The binder covered a patch on the beta subunit of an aromatic-ring-hydroxylating dioxygenase from Pseudomonadota, where a loop and a strand lie beside a helix bearing both hydrophobic and positively charged side chains.

Target sequence: MSARMKAVAKAPADLRVIEQFLYHEARLLDEQRWDEWDALFTDAGVYWAPASPDQANATHNVSLIYENALLRAVRIKRFRHPNAFSLQPRPRTVHAVTNVMLDSMEVNGDCVVTSRFQMIHYRREKQDLFAGTYTHHLRSSPEGYRMALKKAELVNCDAPMESVLVYF

The starting design, an 84-residue minibinder: MVEKIVKLVKEAKKEDGTIDSKKLDKLLYEAKEKGMKAESIEYFKGKTQKEYHEAAADILQQLKDKFGLTLDDLVLVLDAFFIN

The two are predicted to dock like this:
Amino acid sequence: MSARMKAVAKAPADLRVIEQFLYHEARLLDEQRWDEWDALFTDAGVYWAPASPDQANATHNVSLIYENALLRAVRIKRFRHPNAFSLQPRPRTVHAVTNVMLDSMEVNGDCVVTSRFQMIHYRREKQDLFAGTYTHHLRSSPEGYRMALKKAELVNCDAPMESVLVYF
Amino acid sequence: MVEKIVKLVKEAKKEDGTIDSKKLDKLLYEAKEKGMKAESIEYFKGKTQKEYHEAAADILQQLKDKFGLTLDDLVLVLDAFFIN
């Protein structure tokens, strides 16, 4: 017996709509359209990029990101007001989303979607690749999908890495 | 730690009840230089990453609600007392 998390897409159009949503999100992130990206969340929506806990002091490179609407607004505000020495230049990114799987769908259209991502990140003459798995909890509405959760699990989430000035 | 943040916010209050963000920034920077960052690190020691971020969000929300801090003010508080 299949668990609910193994649901098959009900129709190709449903999966195609979900893929277009994810590609739209990736484009908003690459174009740094932060208000439009944040508006994809439900009011209680959470962004989560887990990293291994580090019991060390302030030498952490990348911390766990677990952000409700207020914390996202604060981080986005920080992105918008770079100063000349710590936040410049702005990074340039490409988010590629692949292997989109519809894990489950409720009768009301709410769904859980998993996918793979790769992000090229270029800043200060350094190019990095970040890769991992997305989990999206999508809520259906007349206006389209909104994110109750976006989880970005990096392949190297337990390794030191520098802070980035974007979302995964 | 929270009491110290609240004290600094109150010291930055103008007569009209709004926050003087320039004064707040100076007070927060001075507190950071005098070791308040280390107290914040110790306060959060032993918490899971989720617990840390939920506590930070709760503190920032309460400051916003009680004192009317702007997003710019909250960025300053986050930078001074919290680890990204």

Nothing here was tested at the bench; structures and outcomes alike are computed predictions.

On the binder's fourth helix, Gln49, Lys50, His53 and Glu54 lay over the target's Leu64 and Tyr66, while Ala57 and Gln61 met target Leu71 and Leu70, respectively. The binder's fifth helix covered Ala73, Val74, Lys77 and Arg78 of the target. Each candidate was made from, and compared with, the best design up to that point, which I'll call the working design.

The first candidate, D72E, lengthened an acidic side chain on the binder's fifth helix, where Asp72 formed a salt bridge with target Lys77. Predicted binding was about unchanged. Glu72 rested against Lys77 without the salt bridge and hydrogen-bonded to target His81, so one polar interaction may simply have paid for the other. Asp72 stayed.

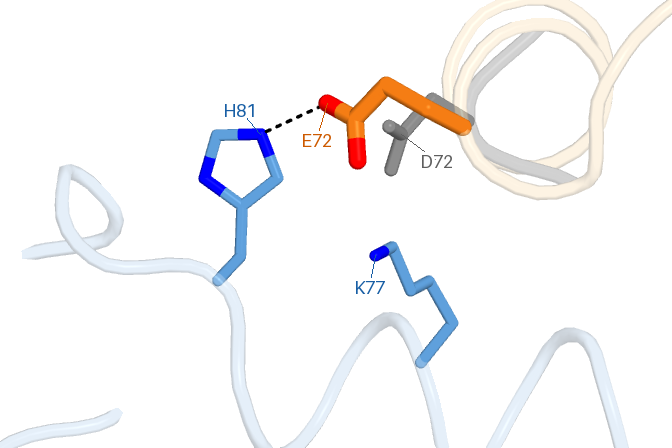
D72E beside target Lys77 and His81, with the old side chain in gray, the new one in orange and target residues in blue. Throughout, dashed lines are the polar contacts of just the one model drawn; the description keeps to bonds found in a majority of the models.

H53P replaced a binder histidine that lay against target Leu64 and Tyr66 and hydrogen-bonded to the Leu64 backbone. The modelled complex appeared less stable than the working design, and the mutation was dropped. No reliable binding arrangement emerged. Proline cannot supply that side-chain hydrogen bond and tends to disturb helices, and either effect could have contributed.

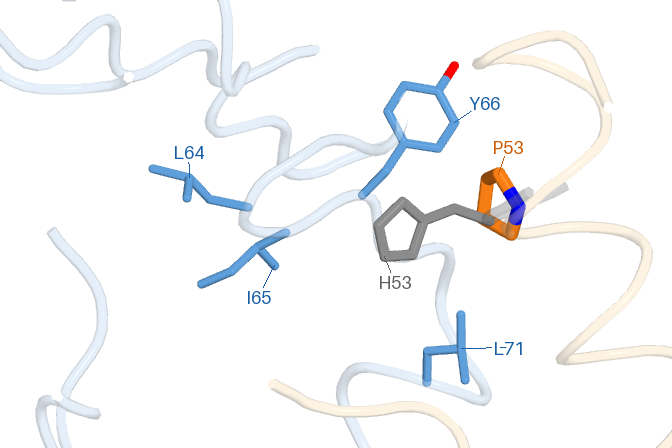
H53P with target Leu64, Ile65, Tyr66 and Leu71.

One turn earlier on the same helix, K50I changed a lysine that leaned on target Tyr66. Against the working design, the prediction came out better. Ile50 kept the Tyr66 contact and also reached target Trp48. A compact, branched hydrophobic side chain probably fitted these aromatic strand residues more snugly than a flexible, charged one. K50I was carried forward.

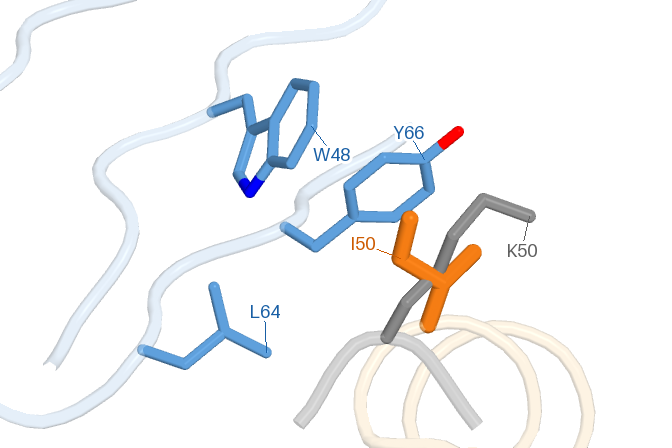
K50I with target Trp48, Leu64 and Tyr66.

A57V enlarged the binder alanine that sat against Leu71 of the target helix. It was predicted to reduce affinity sharply and was not kept. The binder could no longer be placed with confidence. My reading is that the helices approached too closely here to admit valine's extra methyl groups, though valine's weaker preference for helices may also have mattered.

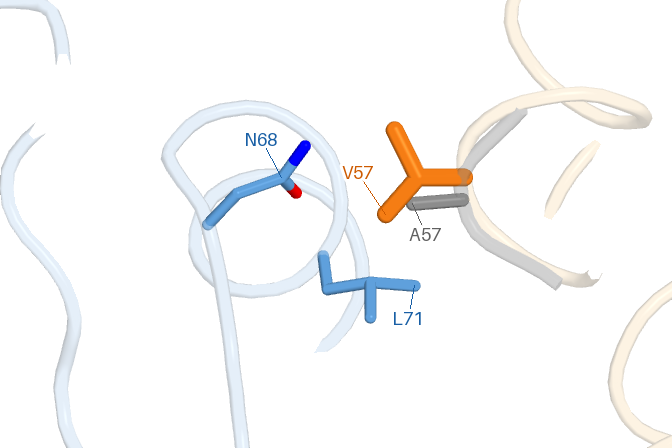
A57V laid onto the working design's pose, near target Asn68 and Leu71.

E54A trimmed a glutamate on the binder's fourth helix that only grazed target Tyr66. Computed binding was reduced, so Glu54 remained. Ala54 made no lasting contact with the target. So light a touch hardly explains the loss by itself, and the glutamate's charge may have helped in ways the contacts did not show.

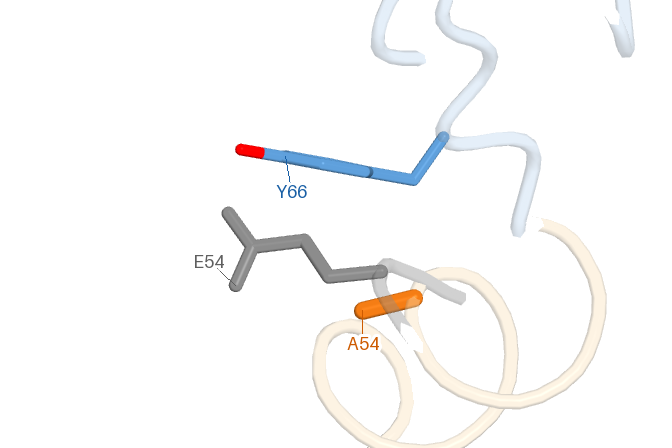
E54A next to target Tyr66.

H53I put a branched hydrophobic residue in place of the binder histidine that bridged target Leu64 and Tyr66. With it, the predicted complex looked far less stable than the working design, and His53 was retained. There was no dependable pose to inspect. Like proline, isoleucine lacks both the flat ring and a group able to hydrogen-bond to the Leu64 backbone, which suggests that hydrophobic bulk alone was not enough.

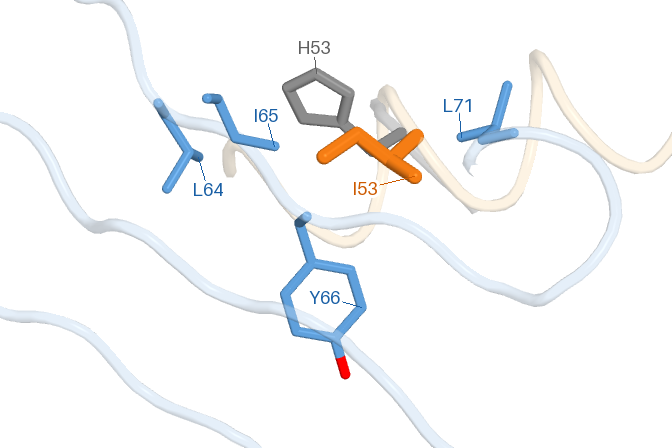
H53I overlaid on the working design's pose, with target Leu64, Ile65, Tyr66 and Leu71.

On the binder's fifth helix, L74F substituted an aromatic ring for a leucine in contact with target Val74. This candidate ranked far below the working design in the predictions and was set aside. Its position on the target was uncertain. Phenylalanine is larger and more rigid than leucine, and it plausibly could not be accommodated against the target helix.

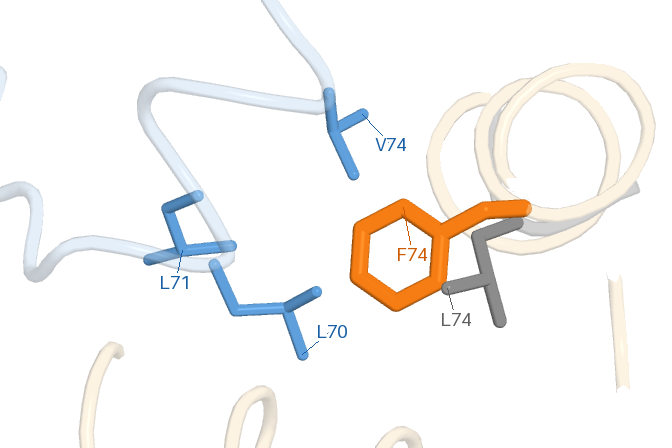
L74F placed on the working design's pose, facing target Leu70, Leu71 and Val74.

A turn further along, L78Q exchanged a binder leucine that just brushed target Val74 for a polar amide. The mutation was predicted to enhance affinity. Gln78 formed a hydrogen bond with the target's Arg78. The leucine had apparently gained little from its marginal contact, whereas glutamine offered an acceptor suited to the nearby arginine. L78Q joined K50I in the working design.

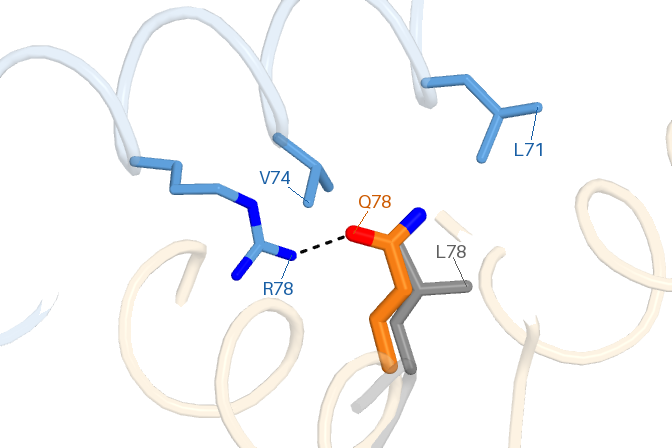
L78Q with target Leu71, Val74 and Arg78.

K47L altered a binder loop just ahead of the fourth helix, where the lysine had no persistent contact with the target. Predicted binding improved. Leu47 did not engage the target either, but the binder's C-terminal Asn84 now settled against target Arg78. An indirect effect on the loop or on the binder's seating is possible, though the contacts did not establish a cause. The working design now carried K47L/K50I/L78Q.

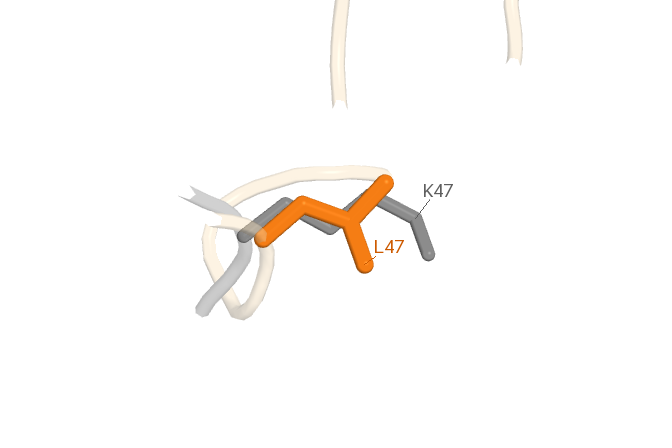
K47L in its binder loop, with no target residue near enough to draw.

I50L swapped the binder isoleucine touching target Trp48 and Tyr66 for its isomer. The modelled complex appeared much less stable than the working design, so Ile50 stayed. No trustworthy pose was found. Because the two residues match in size and are similarly hydrophobic, the likely difference was shape: isoleucine branches right beside the backbone, and leucine one carbon further out.

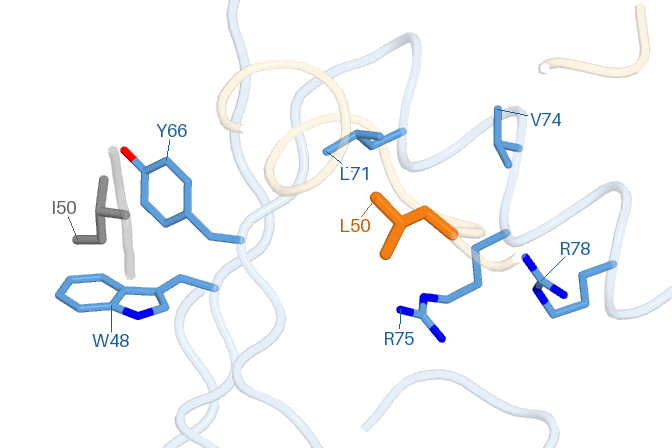
I50L laid onto the working design's pose, among target residues including Trp48, Tyr66 and Leu71.

I50E introduced a negative charge at the same site, in place of isoleucine's contacts with target Trp48 and Tyr66. Relative to the working design, the prediction was far worse, and the mutation was discarded. The binder had no well-defined placement. A carboxylate would probably have to shed water to lie against those rings, with little to repay the cost.

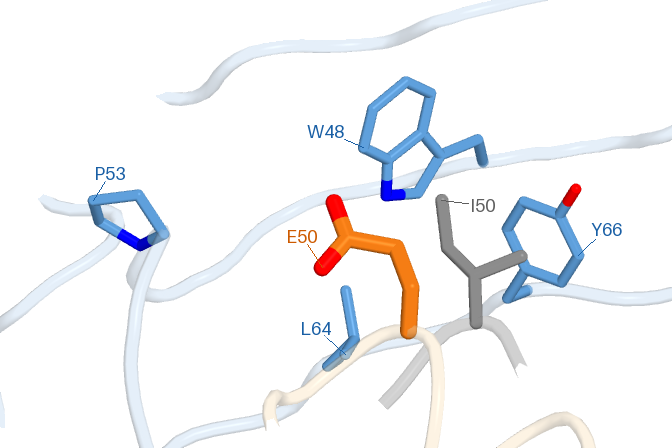
I50E with target Trp48, Pro53, Leu64 and Tyr66.

H53K placed a long, positively charged side chain where the binder's histidine touched target Tyr66 and hydrogen-bonded to the backbone of target Leu64. Expected affinity fell steeply, and the histidine was kept. The candidate gave no convincing pose. Lysine can donate hydrogen bonds, so taken with proline and isoleucine, this suggested that the site needed histidine's particular geometry, a polar group held within a ring that also packs well.

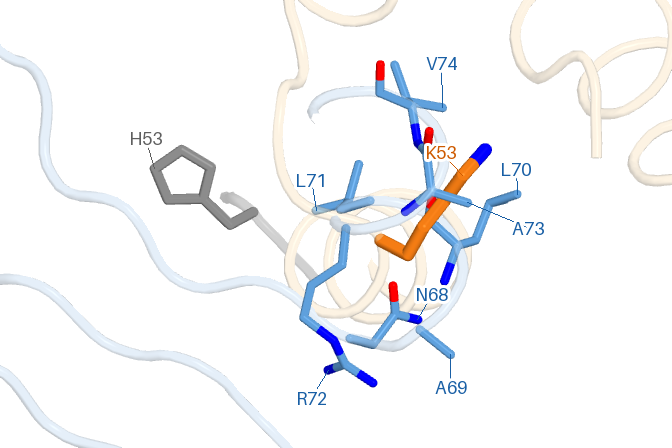
H53K overlaid on the working design's pose, with the target stretch from Asn68 to Val74.

K14N changed a loop lysine in the binder's N-terminal portion that made no sustained contact with the target. Predicted binding was greatly reduced, and Lys14 stayed. Asn14 had no sustained target contact either, so the contacts left this result unexplained. An effect on the binder's own fold is conceivable, but that is a guess.

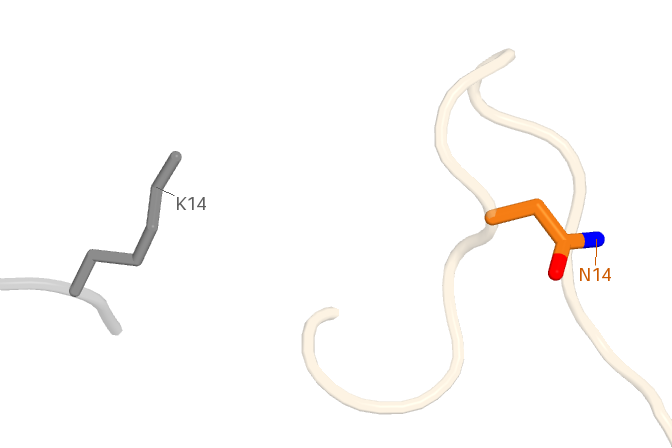
K14N with the earlier binder laid onto the new pose and no target residue close enough to show.

I50Y offered target Trp48 and Tyr66 an aromatic partner in place of the binder isoleucine that contacted both. The computed complex appeared less stable than the working design. Tyr50 held on to Tyr66 but lost Trp48, while elsewhere binder Val75 picked up a contact with target Arg78. The broad ring presumably fitted the site less well than isoleucine, which was retained.

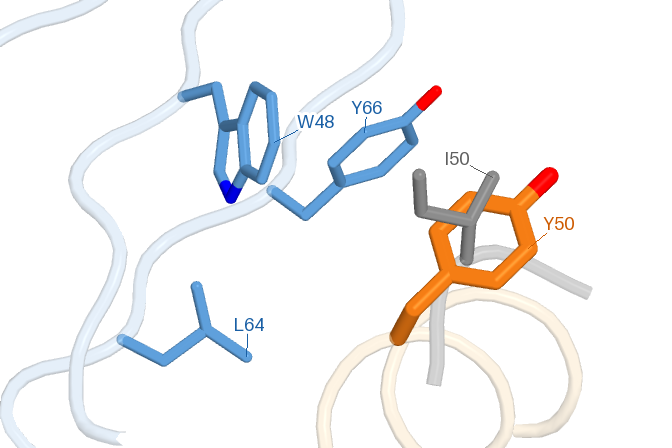
I50Y with target Trp48, Leu64 and Tyr66.

I83L made a conservative exchange in the binder's C-terminal loop, at an isoleucine with no stable target contact. In the predictions it fared far worse than the working design and was not adopted. The binding arrangement became uncertain, and no lost contact of Ile83 could account for that. The isoleucine may have helped to position the binder's tail.

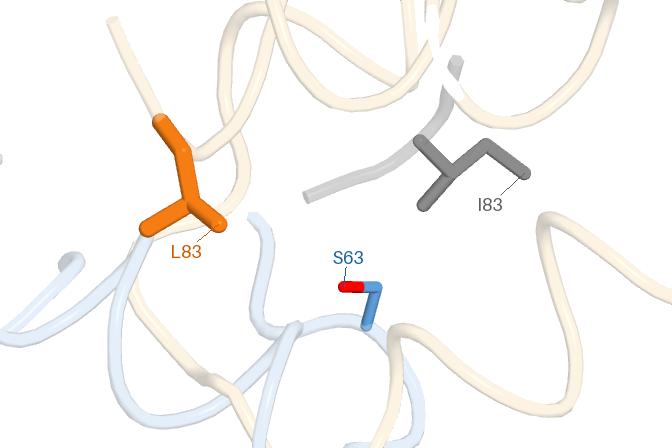
I83L placed on the working design's pose, near target Ser63.

The best design overall was K47L/K50I/L78Q. It was predicted to bind far better than the starting design, and its interface was modelled with confidence.

Final sequence: MVEKIVKLVKEAKKEDGTIDSKKLDKLLYEAKEKGMKAESIEYFKGLTQIEYHEAAADILQQLKDKFGLTLDDLVLVQDAFFIN

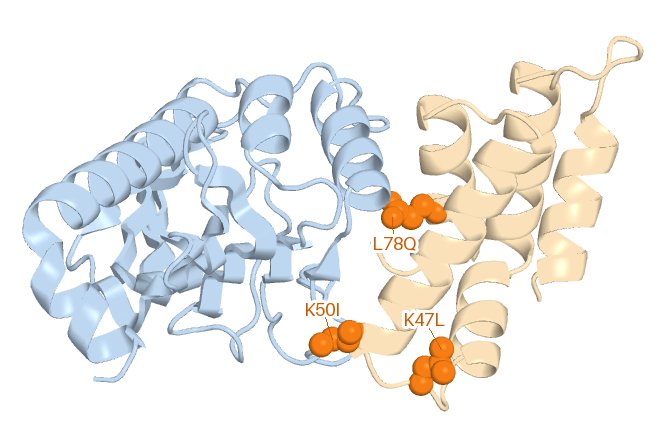
The whole final complex, with the target in pale blue, the binder in pale orange and the K47L/K50I/L78Q side chains as orange spheres.

For this target, the predictions favored a close match in shape along the binder's fourth helix. That meant isoleucine at position 50 against target Trp48 and Tyr66, histidine at 53 to pack on target Leu64 and Tyr66 and hydrogen-bond to the Leu64 backbone, and a small alanine at 57 opposite target Leu71. Glutamate was preferred to alanine at 54, and the binder's Gln49 and Gln61, never varied, flanked this patch.

On the fifth helix, they favored aliphatic packing from binder Leu71, Leu74 and Val75, bordered by polar partners for the target's basic residues: either acid at 72 for target Lys77, and Gln78 with Asp79 for target Arg78. In the binder's loops they preferred Leu47, Lys14 and Ile83, for reasons the contacts did not reveal. They argued against adding bulk at 57 or 74, replacing His53, putting a charge or a differently shaped hydrophobic residue at 50, and assuming that a mutation is harmless because it is conservative or lies outside the interface.